The target is a CENP-V/GFA domain-containing protein from Chaetothyriales, possibly a single domain of it: MPSGSCFCGNIKVEYTGDPAMTALCHCADCRKISGGLYSYNIVVPSSNFTVSDGTPKEISKTADSGKTIINGFCPECGTTLYRYGDSFGGKDGMRIIKAGILDDVGVINSNKPGVELFAPERVKWVASVDGAAQKEAM

The starting binder is a nanobody: QVQLQESGGGLVQAGGSLRLSCAASGSTFNFGFVGWYRQAPGKQRELVAVIVNGQTNYADSVKGRFTISRDNAKNTVYLQMDSLRPEDTAVYYCNADDPNGNAAEYWGQGTQVTVSS

The two are predicted to dock like this:
Amino acid sequence: MPSGSCFCGNIKVEYTGDPAMTALCHCADCRKISGGLYSYNIVVPSSNFTVSDGTPKEISKTADSGKTIINGFCPECGTTLYRYGDSFGGKDGMRIIKAGILDDVGVINSNKPGVELFAPERVKWVASVDGAAQKEAM
Amino acid sequence: QVQLQESGGGLVQAGGSLRLSCAASGSTFNFGFVGWYRQAPGKQRELVAVIVNGQTNYADSVKGRFTISRDNAKNTVYLQMDSLRPEDTAVYYCNADDPNGNAAEYWGQGTQVTVSS
Repeated sequence: MPSGSCFCGNIKVEYTGDPAMTALCHCADCRKISGGLYSYNIVVPSSNFTVSDGTPKEISKTADSGKTIINGFCPECGTTLYRYGDSFGGKDGMRIIKAGILDDVGVINSNKPGVELFAPERVKWVASVDGAAQKEAM
Repeated sequence: QVQLQESGGGLVQAGGSLRLSCAASGSTFNFGFVGWYRQAPGKQRELVAVIVNGQTNYADSVKGRFTISRDNAKNTVYLQMDSLRPEDTAVYYCNADDPNGNAAEYWGQGTQVTVSS
């Protein structure tokens, strides 16, 4: 059962079952949220996702499409752990795990991204992932 | 405007099978997300099966028993439910995100599935 934690360890998450999607997202919001050049995401049904320890804080944003985006993060250390919103079936639909937080790198190694979202916004010196579908948007 | 209509529910004995259909009108199924939810009396609605970005996925409670599929020519999404259990009794709804990425989402009216022991 894959699990992960924030930088300070106060918040722990876990998921069960196979990921519905594995993705890199190159959009500007994902760069700002991660502090990196993209986000790495594992998407699972909300019923397969659990915050097993601690209490994340949630912050919402309205995207240009009008859809609400909610990011869950650790209020002590700032690590973003997951996202949900109006896309992917809403609050009861999917959870988008910021999967760089997973503790076992073996899980990360076995979940190579199948898709790159907002591929035209990829930083020019970052190579694409071999075999991943290249999407203009989400 | 897109409309979704579920059908195929009914009464079935435990161990039996049903196939639910979700037909779309007003647009083709070009959604990035199409899912089946269920809601039992007094319970929160839960996602049980999904097609997201061309790939299928399932809640753990139904994995191996339910199969979601799409027939684009018929503009229909299916949920094949095998090895049914009394705890699968619920109203089943299909849902899809707006294909243009707008805030709108689309729901059917639901179809009742009742599994007797």

The site includes the target's Asp86–Gly93 loop, Met94, Ser65–Lys67, Thr16–Met21 and Pro45–Asn48. The binder meets it with framework residues and all three CDR loops, numbered here sequentially along the chain. All structures and outcomes come from a predictive model, and real binding may differ. Each step is compared with the template, the best design so far.

What happens with D97Q, where the binder's Asp97 in CDR3 rests against the target's Ser87? Binding is predicted to be greatly impaired. The model cannot place this variant with confidence, so there are no reliable contacts to explain the result. Asp97 stays.

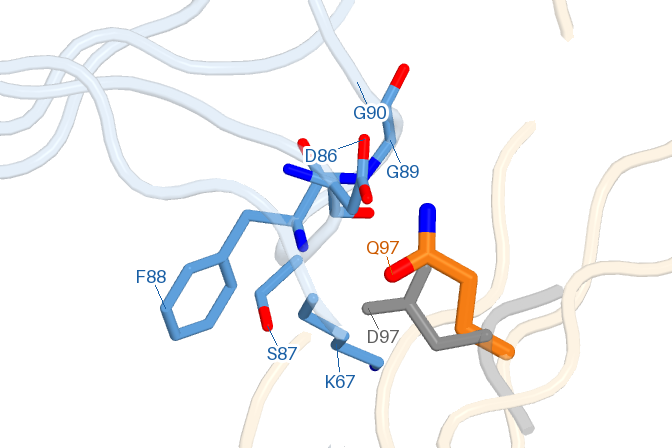
D97Q laid onto the earlier pose near the target's Asp86 and Ser87, with the old side chain gray, the new one orange and target residues blue. Only one of the repeated predictions is pictured each time, with dashes for its possible hydrogen bonds; the text counts only contacts that most of the models share.

How does N53I fare, replacing a CDR2 asparagine that lies against the target's Met21? It brings a large predicted gain and becomes the template. Ile53 keeps Met21 and also reaches the target's Phe88, Leu117 and Met138. A hydrocarbon side chain probably suits this greasy patch better than a polar amide, outweighing the hydrogen bonds lost at the binder's Tyr37 and Tyr58.

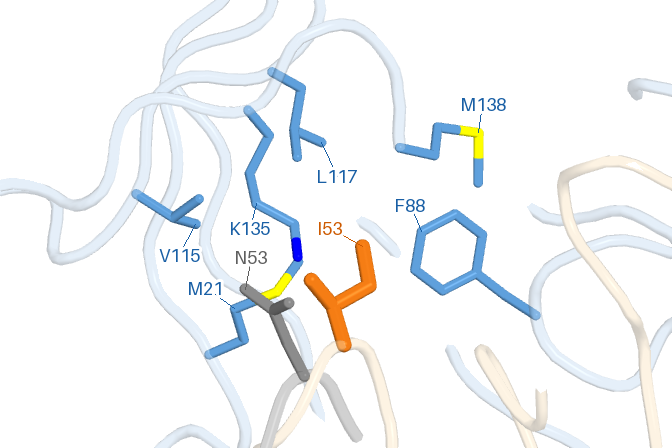
N53I with the target's Met21, Phe88, Leu117 and Met138.

What about V52L+I53L+N102E? In CDR2, Val52 touches the target's Phe88 and Ile53 sits on that greasy patch, while Asn102 in CDR3 grazes the target's Ser65 and Lys67. The combination ranks higher and is carried forward. Leu52 keeps Phe88, Leu53 holds only Met138, and Glu102 settles against Ser65. The binder's Tyr37 and Tyr58 regain their hydrogen bonds, hinting at better overall seating, though no single replacement can be credited.

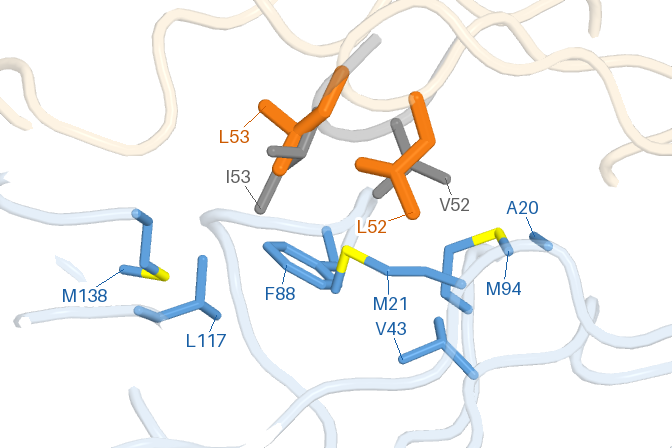
V52L and I53L with the target's Met21, Phe88, Met94 and Met138.

What does G101M do, given that this CDR3 glycine bonds through its backbone to the target's Lys67? It is expected to reduce affinity and is dropped. Met101 keeps that bond, but the binder's Pro99 loses its hydrogen bonds to Lys67 and Ser87, and Asn100 loses its bond to Met138. The loop may need glycine's backbone freedom to position these neighbors.

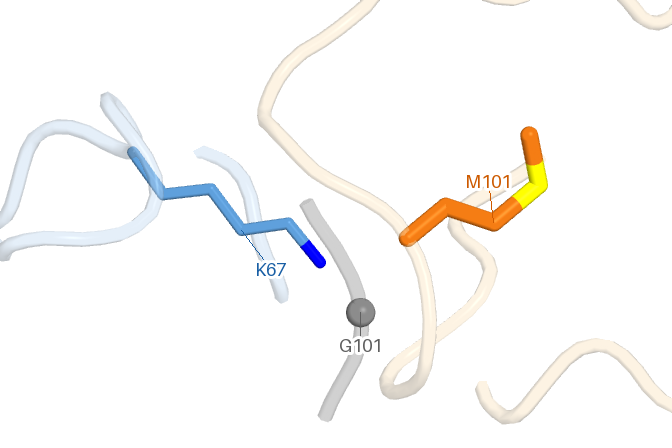
G101M beside the target's Lys67.

And V50T, at a CDR2 valine that leans on the target's Met94? The predicted loss is large, so valine remains. Thr50 hardly reaches Met94, and the binder's Asn57 and Tyr58 lose hydrogen bonds. Threonine is shaped like valine, which suggests the cost lies in putting a hydroxyl against a nonpolar surface.

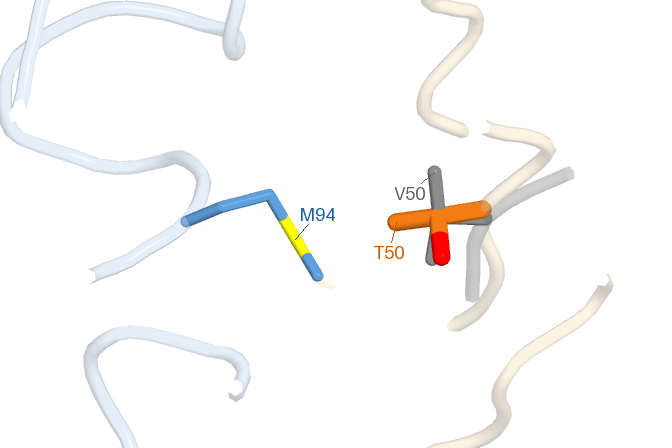
V50T beside the target's Met94.

How does G101I compare, again replacing the glycine bonded to the target's Lys67? It ranks far lower than the template. Ile101 only brushes Lys67, and the binder's Pro99 and Asn100 lose the same bonds as with methionine. A branched side chain probably restricts the backbone further, and glycine is kept.

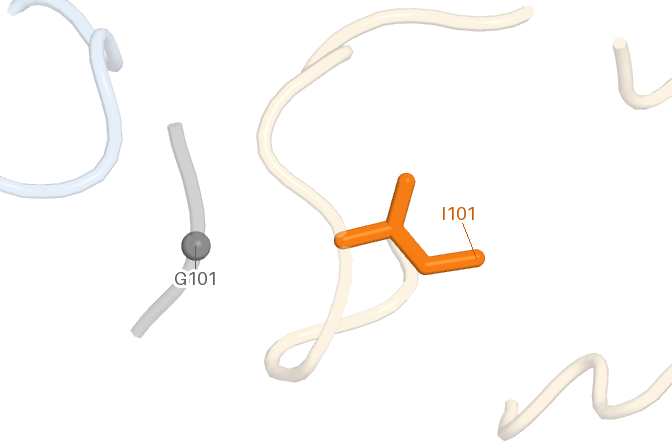
G101I, with the earlier binder laid onto the new pose and no target residue near enough to draw.

What comes of L52I+N57L+D97S? The binder's Leu52 touches Phe88, its Asn57 bonds to the Asp18 backbone and lies over Ala20 and Pro45, and its Asp97 now forms a salt bridge with Lys67. The set is predicted to diminish binding sharply and is discarded. Ile52 adds Met94, and Ser97 bonds to the backbone of Asp86 and Ser87, but the salt bridge and Asp18 bond disappear. Those losses may matter, though the replacements cannot be separated.

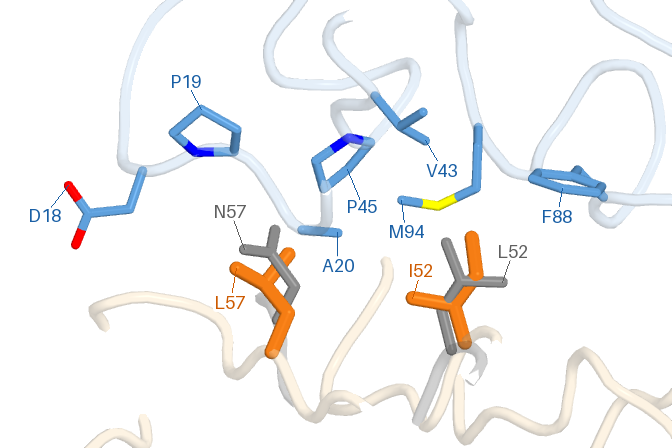
L52I and N57L with the target's Asp18, Ala20, Pro45, Phe88 and Met94.

Where does F33W+P99Q+E102T lead? Phe33 in CDR1 covers the target's Phe88, Gly89 and Met94; in CDR3, Pro99 bonds through its backbone to Lys67 and Ser87, and Glu102 touches Ser65. The result is a large predicted loss, leaving the template unchanged. Trp33 spreads onto the target's Gly93, which the binder's Tyr37 and Leu47 vacate, while Gln99 and Thr102 make only glancing contact. Both crowding and a looser CDR3 could contribute.

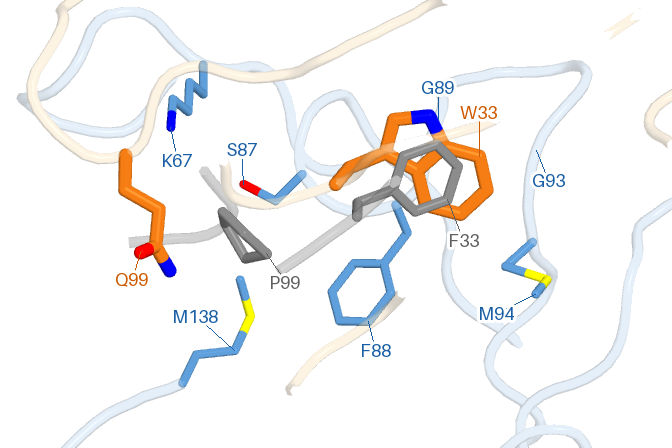
F33W and P99Q with the target's Lys67, Ser87, Phe88, Gly93 and Met94.

What if CDR3 takes D98E+P99A+E102D? Asp98 and Pro99 both bond through their backbones to the target's Lys67, Pro99 also bonds to Ser87, and Glu102 meets Ser65. Affinity is expected to fall steeply, and none is retained. Glu98 keeps its bond, but Ala99 has no lasting contact, Asp102 hardly any, and the binder's Asn100 leaves Met138. Proline's rigid ring may hold the loop in shape, although it is never replaced alone.

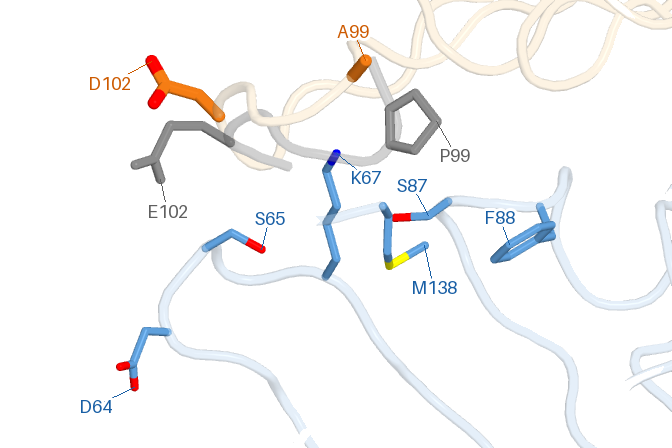
P99A and E102D with the target's Ser65, Lys67, Ser87 and Met138.

What follows from D97R, which reverses the charge of the binder residue paired with the target's Lys67? It is predicted to improve binding and becomes the template. Arg97 gives up the salt bridge, bonds to the backbone of Asp86 and Gly89, and lies against Gly89. Its long side chain seems to fit along this loop, where exposed carbonyls can accept its hydrogen bonds.

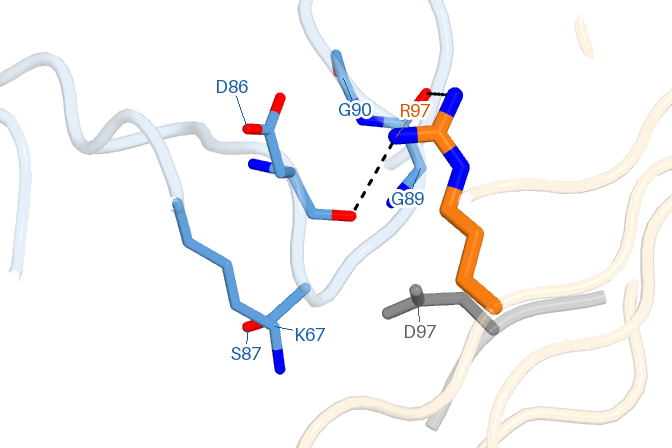
D97R with the target's Lys67, Asp86 and Gly89.

How about F33P+R97S+A103S? The binder's Phe33 covers Phe88, Gly89 and Met94, its Arg97 bonds to Asp86 and Gly89, and its Ala103 in CDR3 touches Gly66 and Lys67. This step ranks far lower and is set aside. The binder takes a different pose, with Pro33 touching only Phe88 and both serines scarcely engaged. Removing several supports together probably unseats it.

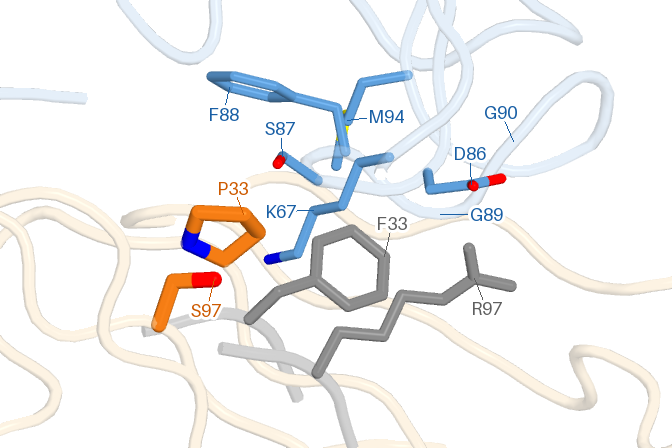
F33P and R97S with the target's Asp86, Phe88, Gly89 and Met94.

What is the effect of R97T, replacing the arginine bonded to the target's Asp86 and Gly89? Predicted binding is much weaker, so arginine stays. Thr97 just skims Asp86 and Ser87, and the binder's framework Arg45 loses its salt bridge to Asp92. Threonine apparently offers neither arginine's bonds nor much packing in their place.

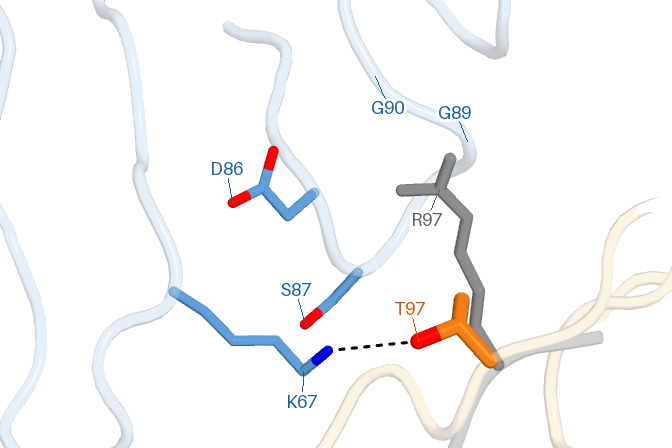
R97T with the target's Asp86, Ser87 and Gly89.

And R97L, at the same arginine on the target's Asp86 and Gly89? It ranks about level, and the template keeps arginine. Leu97 packs against Ser87, as the binder's Pro99 now does too. Arginine's charge and hydrogen bonds thus appear dispensable if packing compensates. Size alone is an incomplete explanation, since glutamine fared poorly in the starting design.

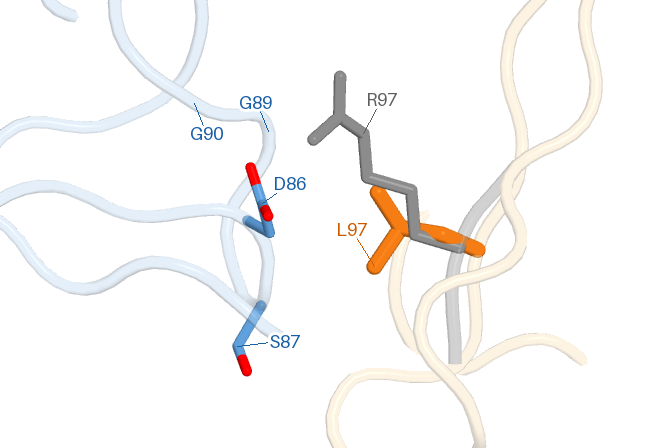
R97L with the target's Asp86, Ser87 and Gly89.

What does F33W do alone, enlarging the CDR1 ring that covers the target's Phe88, Gly89 and Met94? It is expected to reduce affinity greatly and is not kept. Trp33 retains those contacts and adds Gly93, but the binder's Tyr37 loses Gly93 and its Val50 loses Met94. The larger ring likely displaces its neighbors, which may also explain part of the earlier loss with tryptophan.

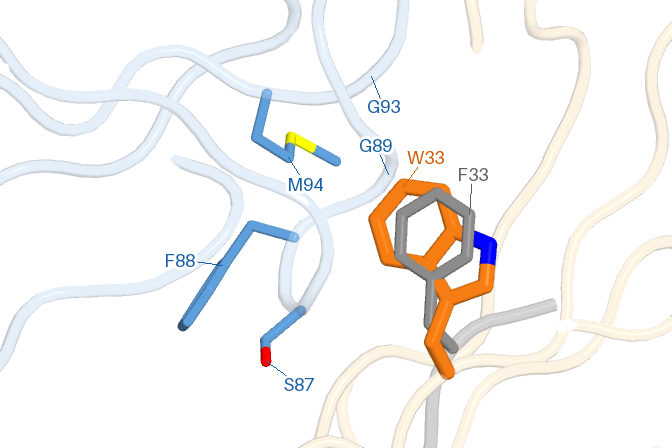
F33W with the target's Phe88, Gly89, Gly93 and Met94.

How does CDR2 respond to V50I+L52I+N57Y? Val50 touches the target's Met94, Leu52 touches Phe88 and Met94, and Asn57 bonds to Asp18 while covering Ala20 and Pro45. A large predicted loss results, and the template stands. Both isoleucines contact Met94, Ile52 trades Phe88 for Met21, and Tyr57 bonds to Asn48 instead of Asp18. The binder's Phe33 loses Gly89 and Met94, so the reshaped CDR2 may pull it off the target.

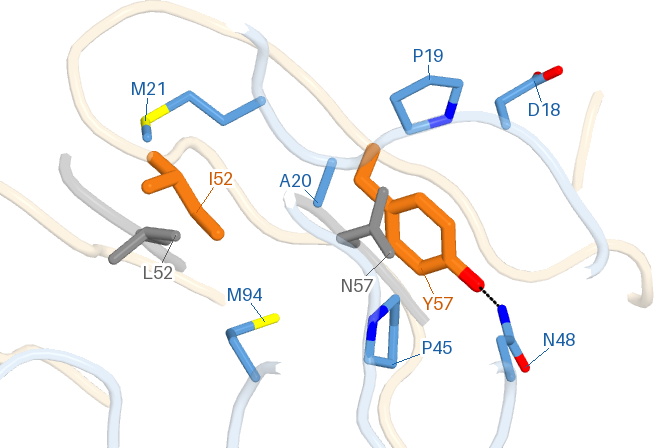
L52I and N57Y with the target's Asp18, Met21, Asn48 and Met94.

The best design overall carries V52L+N53L+D97R+N102E, ranks far higher than the start and has a confidently predicted interface: QVQLQESGGGLVQAGGSLRLSCAASGSTFNFGFVGWYRQAPGKQRELVAVILLGQTNYADSVKGRFTISRDNAKNTVYLQMDSLRPEDTAVYYCNARDPNGEAAEYWGQGTQVTVSS

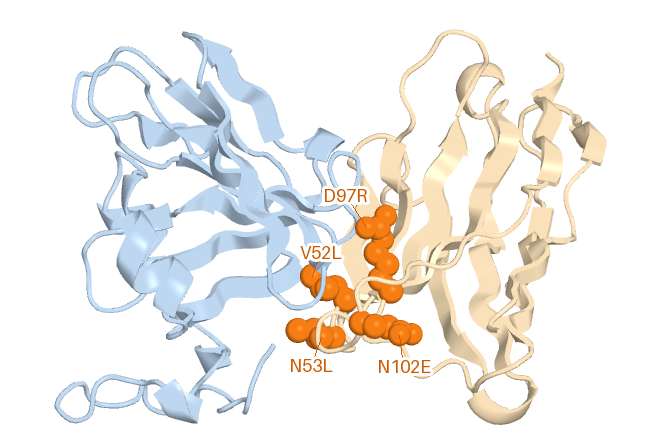
The final complex, with the target pale blue, the binder pale orange and the changed side chains as orange spheres.

What does this target want from a binder? The predictions favor closely fitted nonpolar side chains around its Phe88, Met94 and Met138: the binder's Phe33, Val50 and Leu52, with leucine or isoleucine at 53. At binder position 97, they favor arginine bonding to the target's loop backbone, or leucine packing against it. Pro99 and Gly101 appear to shape CDR3 for backbone bonds to the target's Lys67 and Ser87. The binder's Tyr37, Arg45, Asn57, Tyr58, Asp60 and Lys63 supply the surrounding hydrogen bonds and salt bridges, though none is tested alone. The predictions argue against tryptophan at 33, a hydroxyl at 50, threonine or glutamine at 97, and bulk at 101, and against adding contacts that cost neighboring residues their own.